# Designing a minibinder for an Aliiglaciecola NUDIX domain-containing protein

The target is a NUDIX domain-containing protein from Aliiglaciecola.

Target sequence: MNNKFVIYLAISSFCLTSCTDSTISDPACRVDESEFPQQIANAACLIRLGDNLVTTTHRLSGKLDLPGGTSDTVESAKCTAHRETWEETGFNVEVGQWLGTNQNGMRFYECKLAGNFSADMTEFPVPDWAQVEVSTIQLVDPFATEANQWRFPQQMTAIREMFNRVADSAYEETPKQDN

Starting binder: MDTFGPETLESVRRFFEAIDASDGSEEALAAIVAEYRPFLVPPGEPLLPNEVLLRLARKWKRRWRR

Modelled complex:
């Protein structure tokens, strides 16, 4: 008697709380310092691990790109870079120095990755929420690429120049030793 | 890393084309998401949550706003 609602109630309770991984909600914007005056623009991240740059492969074109994207017209450009990087890679970077602005007004930032990331890695798993847009996340030596591998081939030279100014986010795996 | 097959890639292309052709209303985007959701992962893979796809659709439509 009354079995018709017992399974539903249990399932409903778990379904309500099993959507709790959606409470791994977008992280709050992380910046080293606010820009003054505030910049509102499309933005991208350069994340360096060793001699490599974190890149995404744009699924429909198969081309390399930086994590980044379009402004929501409200948040700062640094927060655009942070949010889009999270959306495309799952990396909760700290957005640092401005590196350059292209002729379309897109701003490029040094973005720092915390955690146990080694320069020996070649690629990273694509988060479930990013899989429709992004096919791979890989470490790429930007000086070993050709322009036609990039989604925006004209950006390659600027990316190489900006890369030289990006701090290495590779984590030191051993504890700090006596100096 | 996985590689989408040709049918899944075509579904992804059609999904974005439908978003571009829509008026961008929440109703239109929700209907497009509901229609395409079963086809945006390789066969046998778990479906993406509806809210994930709706956020993606809003993000994609925003890029094309004037």
């Amino acid at each position: 008697m009354n079995n018709k609602f017992v399974i539903y109630l249990a399932i409903s309770s778990f379904c309500l709380t099993s959507c709790t991984d959606s409470t791994i909600s977008d992280p709050a914007c992380r910046v080293d310092e606010s820009e003054f005056p505030q910049q509102i623009a499309n933005a991208a991240c350069l994340i360096r691990l060793g001699d490599n740059l974190v890149t995404t492969t744009h699924r429909l074109s198969g081309k390399l790109d930086l994590p980044g994207g379009t402004s929501d017209t409200v948040e700062s450009a640094k927060c655009t870079a942070h949010r889009e990087t999270w959306e495309e890679t799952g990396f909760n970077v700290e957005v640092g120095q401005w590196l350059g602005t292209n002729q379309n007004g897109m701003r490029f930032y040094e973005c720092k990755l915390a955690g146990n990331f080694s320069a020996d890695m070649t690629e990273f798993p694509v988060p479930d929420w990013a899989q429709v847009e992004v096919s791979t996340i890989q470490l790429v030596d930007p000086f070993a690429t050709e322009a036609n591998q990039w989604r925006f081939p004209q950006q390659m030279t600027a990316i190489r120049e900006m890369f030289n100014r990006v701090a290495d986010s590779a984590y030191e795996e051993t504890p700090k030793q006596d100096n | 890393m996985d590689t989408f097959g040709p049918e899944t890639l075509e579904s992804v292309r059609r999904f974005f084309e439908a978003i571009d052709a829509s008026d961008g209303s929440e109703e239109a985007l929700a209907a497009i998401v509901a229609e395409y959701r079963p086809f945006l992962v390789p066969p046998g893979e778990p479906l993406l949550p509806n809210e994930v796809l709706l956020r993606l659709a809003r993000k994609w439509k925003r890029r094309w706003r004037r």

Every structure and binding outcome described here comes from prediction, and none has been measured.

## The binder's third helix and its neighbors

F4L+K59S is less likely to bind than the starting design, by the model. In the starting design, binder F4, in the N-terminal loop, rests against target R59, while binder K59, on helix 3, forms salt bridges with target E84, E87, E88 and E133. The mutant cannot be placed reliably. Serine is too short and lacks the charge to serve that glutamate cluster, a plausible cause, although F4L may contribute.

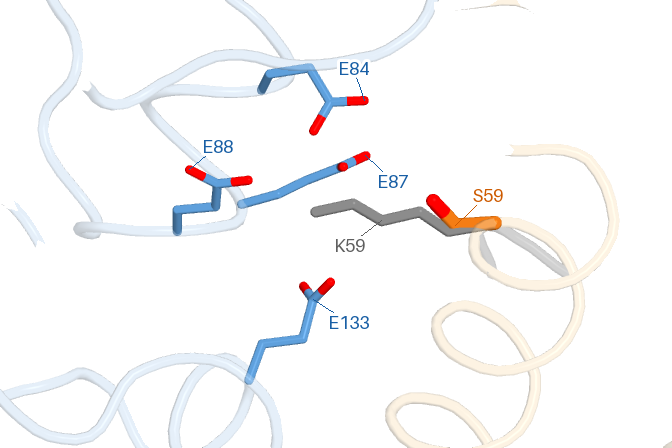
K59S is overlaid on the earlier design's pose by target E84, E87, E88 and E133, with the old side chain gray, the new one orange and target residues blue. The close-ups each come from a single predicted structure, whose polar contacts are dashed; the text goes by what most predictions agree on, which may be fewer bonds.

With L48D+V52P, predicted binding is reduced. Binder L48, in the loop before helix 3, only grazes target D128 and V132, and V52, on the helix, lies against target W129. No dependable pose remains after the swaps. Aspartate would bring negative charge toward D128, and proline could distort the helix, so either may be responsible.

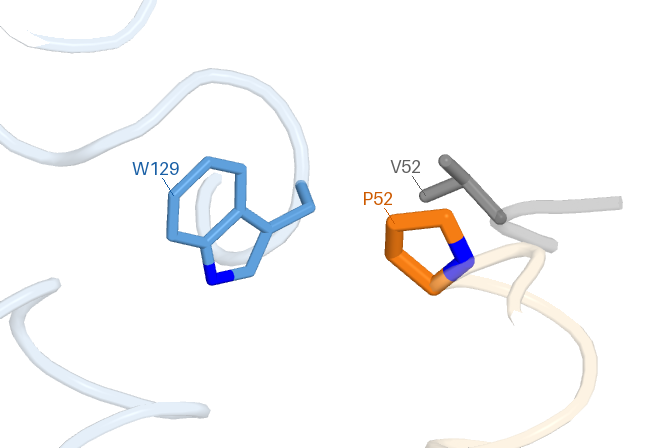
The binder's V52P swap is shown with target W129.

V12Q+L53V is predicted to be damaging. Binder V12, on helix 1, nestles against target L60 and V132, whereas L53, on helix 3, makes only glancing contact with V132. The mutant's position is uncertain. A polar amide probably suits this hydrophobic patch poorly, but shortening L53 could also disturb the binder's own packing.

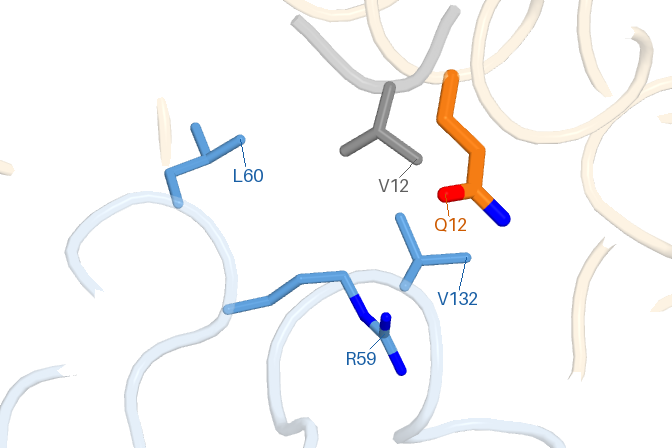
Binder V12Q appears beside target R59, L60 and V132.

L56W is predicted to destabilize the complex severely. The binder's leucine, on helix 3, fits against target V132 and E133, and with tryptophan the model finds no convincing arrangement. Since this swap stands alone and keeps the position hydrophobic, the likely explanation is that the indole ring is too bulky for the space.

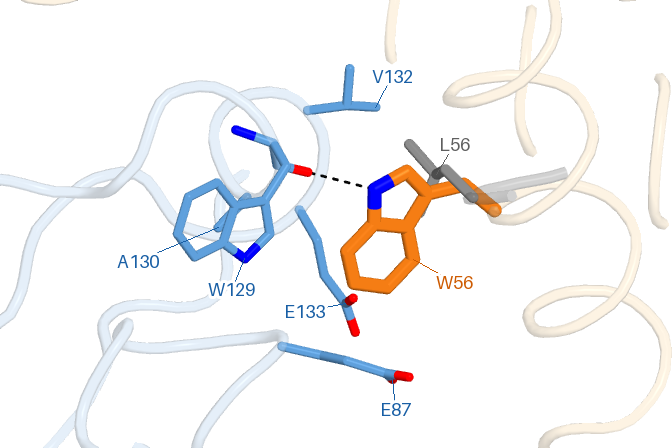
Binder L56W is drawn among target E87, W129, A130, V132 and E133.

## Target R59, W129 and the glutamate cluster

D2N leaves predicted binding essentially unchanged. Near the binder's N terminus, D2 forms a salt bridge with target R59. The asparagine version makes a backbone hydrogen bond to that arginine instead, and the pose shifts. The charge pairing appears dispensable, but nothing is gained, so the starting design remains the running best.

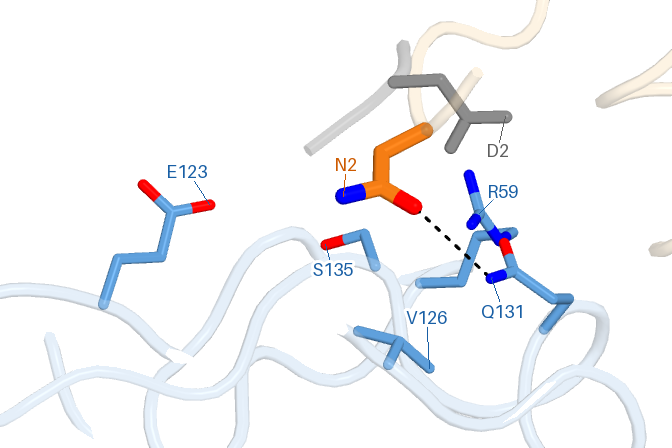
Binder D2N is shown with target R59, E123, V126, Q131 and S135.

V52M is predicted to be tolerated, with no clear gain or loss. Like valine, the binder's methionine leans on target W129, and in a shifted pose it also reaches target I24. This site seems to accept a longer nonpolar side chain without rewarding the extra reach. The swap is not kept.

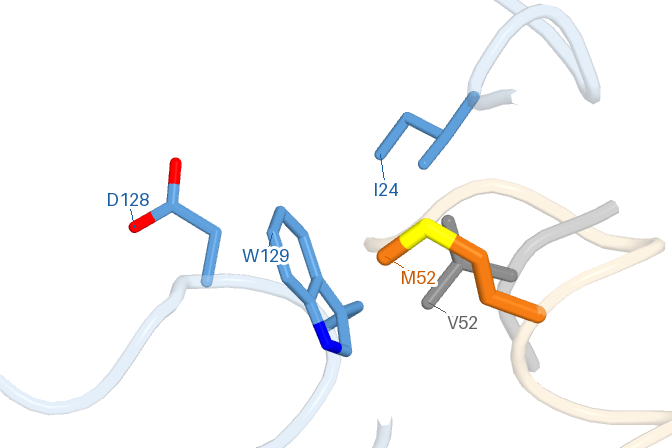
Binder V52M is pictured near target I24, D128 and W129.

F16M+K59L is much less likely to bind, by the model. Binder F16, on helix 1, covers target L60 and V132, and K59 pairs with the glutamate cluster. The mutant has no trustworthy placement. As with serine, leucine at binder position 59 would leave those acids without their positive partner, though the loss of the aromatic ring at 16 clouds the attribution.

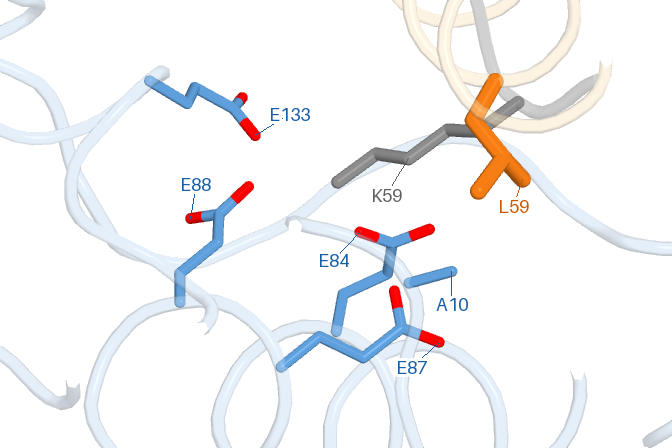
Binder K59L is displayed with target A10, E84, E87, E88 and E133.

## The binder's loops and the surface around target V132

E7I is predicted to bind more tightly and becomes the running best. The glutamate, in the binder's N-terminal loop, has no consistent contact with the target, but isoleucine settles against target R59, Q131 and V132. A branched hydrocarbon can cover both the valine and the nonpolar stems of arginine and glutamine, which probably explains the gain.

The pose also shifts. Binder D2, F4 and L9 let go of target R59, while V12 takes up contact with it. Binder L9 now meets target L60, and F15 meets target V132.

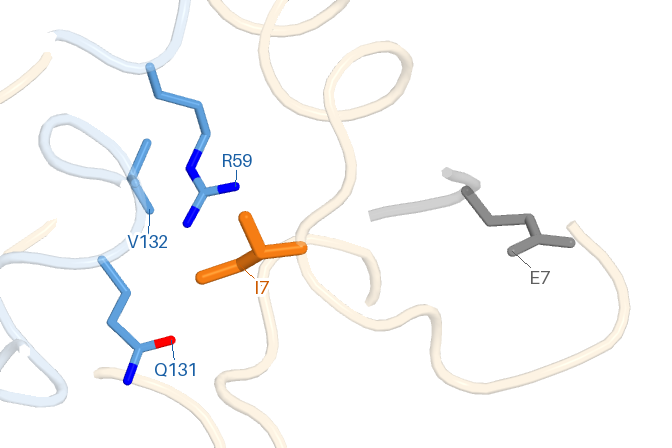
E7I is shown by target R59, Q131 and V132, with the old binder overlaid on the new pose.

Adding L48F+R66E to this running best reduces predicted binding sharply. Binder L48 now sits against target D128, and R66, at the C terminus, donates a hydrogen bond to target T70. The model cannot settle on a pose for the mutant. Phenylalanine may crowd the loop, and glutamate cannot donate a hydrogen bond as arginine does, but their effects cannot be separated.

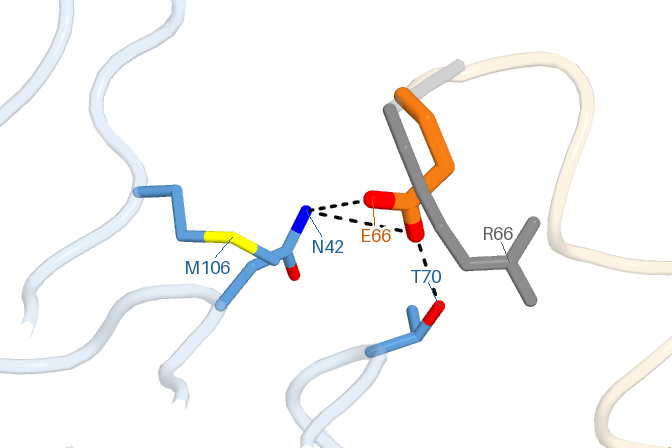
Binder R66E is drawn with target N42, T70 and M106.

V12W+L48S is predicted to be highly damaging. In the running best, binder V12 is tucked against target R59 and V132, with L48 against target D128. The mutant yields no credible complex. Tryptophan may overfill a site suited to valine, while serine gives up most of leucine's nonpolar surface. Every replacement at 12 or 48 has come with a second swap, so neither position's role is established.

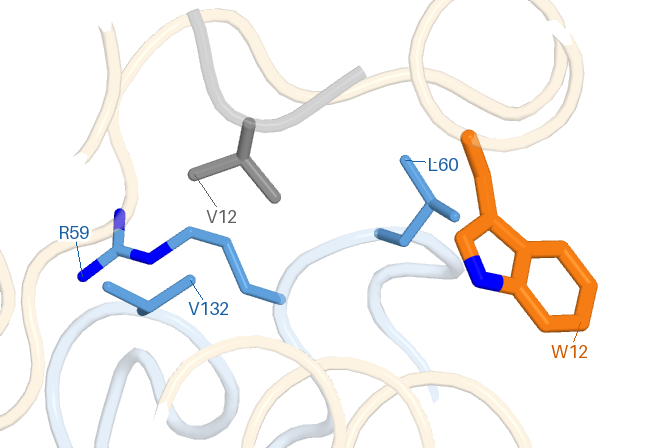
Binder V12W is overlaid on the earlier design's pose near target R59, L60 and V132.

R55Y+W60I is predicted to bind far more weakly. Both positions lie on the binder's helix 3, where R55 forms a salt bridge with target D26 and W60 lies against target H58 and L60. The mutant's binding mode is unresolved. Tyrosine removes the charge and isoleucine removes a broad ring surface, and either loss could matter.

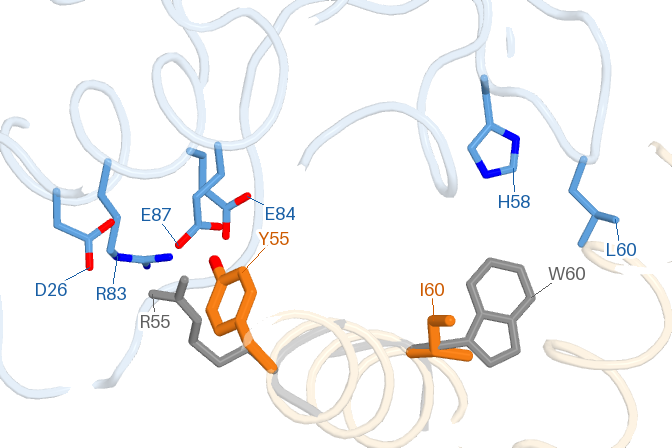
Binder R55Y and W60I are overlaid on the earlier design's pose with target D26, H58, L60, R83, E84 and E87.

L40A makes the design much less likely to bind, by the model. From a binder loop, L40 reaches target V132, and trimming it to alanine is enough to leave the pose in doubt. The leucine probably helps enclose V132, and it may also brace the loop against the rest of the binder.

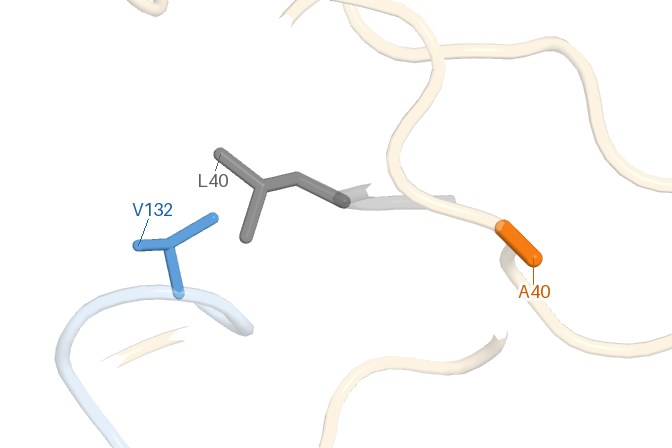
Binder L40A is overlaid on the earlier design's pose beside target V132.

## Along helix 3

Predicted binding is about the same with E51D. Neither acid at this position on the binder's helix 3 touches the target consistently, so shortening the side chain while keeping its charge would be expected to matter little. Binder R66 picks up contact with target M106 without evident benefit, and the running best still carries only E7I.

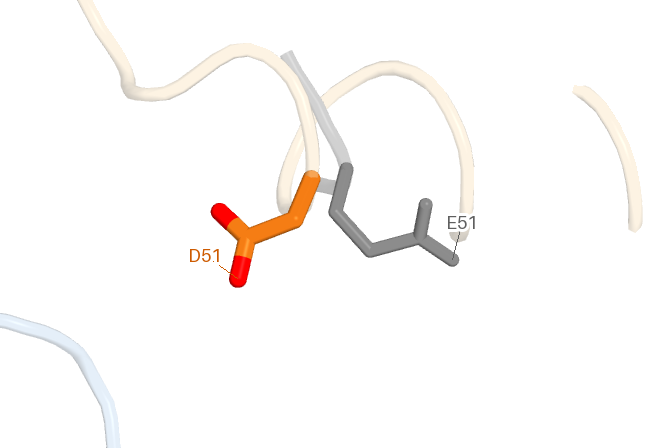
Binder E51D is shown with no target residue close enough to draw.

R55H+L56M is predicted to destabilize the complex greatly. These neighbors on the binder's helix 3 supply the salt bridge to target D26 and the packing against target V132 and E133, respectively. No reliable pose emerges once they change. Histidine is shorter than arginine and mostly uncharged, and methionine lacks leucine's branched shape. Together with the earlier swaps here, this suggests a need for charge at 55, a close fit at 56, or both.

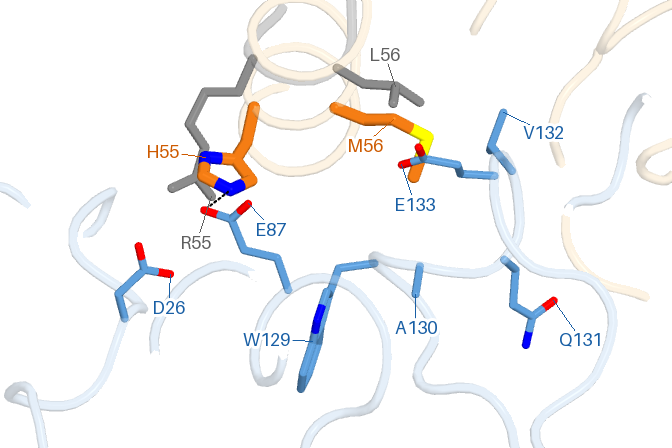
Binder L56M and R55H appear with target D26, E87, W129, A130, Q131, V132 and E133.

## Target D128, W129 and L60

E45K+V52I is predicted to be advantageous, and both swaps join E7I in the running best. Binder E45, in the loop before helix 3, presses against target D128, putting like charges together. Lysine keeps that packing and forms a salt bridge. Binder I52 contacts target W129, as valine does. Turning repulsion into attraction is the more obvious explanation, especially as methionine at 52 makes no difference, but isoleucine is never tested alone and may help.

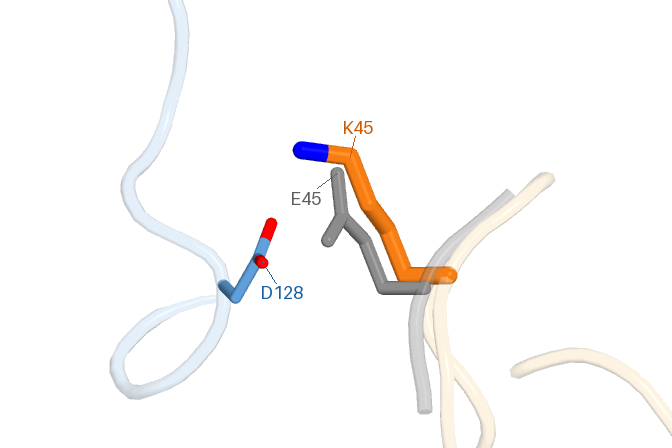
Binder E45K is pictured with target D128.

With F16Y+I32V, predicted binding is improved, and both swaps are carried forward. On the binder's helix 1, F16 touches target L60 and V132, whereas tyrosine retains only L60. Position 32, on helix 2, has no lasting target contact with either side chain. Elsewhere, binder V12 loses contact with target L60, and binder P49 with target S22. These contacts do not explain the improvement, and neither swap can be credited separately.

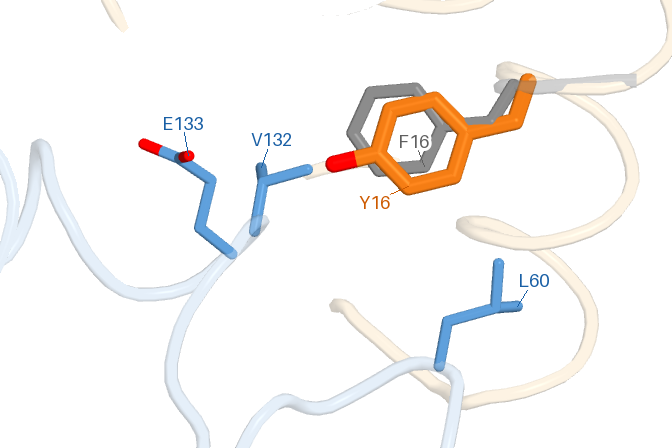
Binder F16Y is shown with target L60, V132 and E133.

## What this target wants from a binder

The best design overall carries E7I+F16Y+I32V+E45K+V52I. It has a confidently modelled interface and is far more likely to bind than the starting design, by the model.

Final binder: MDTFGPITLESVRRFYEAIDASDGSEEALAAVVAEYRPFLVPPGKPLLPNEILLRLARKWKRRWRR

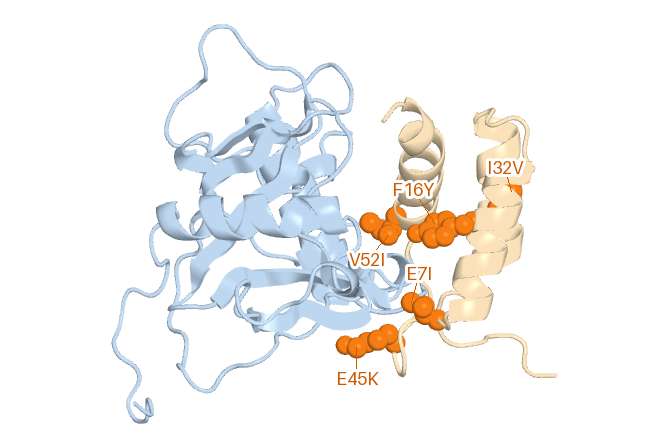
The whole final complex is shown with the target pale blue, the binder pale orange and the side chains that differ from the start as orange spheres.

The predictions favor well-fitted nonpolar side chains around target V132: isoleucine at binder position 7, valine at 12, and leucine at 40 and 56. The evidence is clearest at 7, 40 and 56, where swaps are tested singly. Target L60 is covered by binder L9, R13, Y16 and W60, while target W129 accepts valine, methionine or isoleucine at binder position 52.

The predictions also favor positive charges facing the target's acids: binder K59 at E84, E87, E88 and E133, binder R55 at D26, and binder K45 at D128. Binder L48, against target D128, and R66, hydrogen-bonded to target T70, look worth retaining too. Support for all of these comes from paired swaps and is less certain.

The model argues most directly against tryptophan at binder position 56 and alanine at 40. More tentatively, it disfavors neutralizing 55 or 59, placing an acid beside target D128, putting proline at 52, and using a polar or bulky residue at 12. Conservative swaps at binder positions 2 and 51 are predicted to make little difference.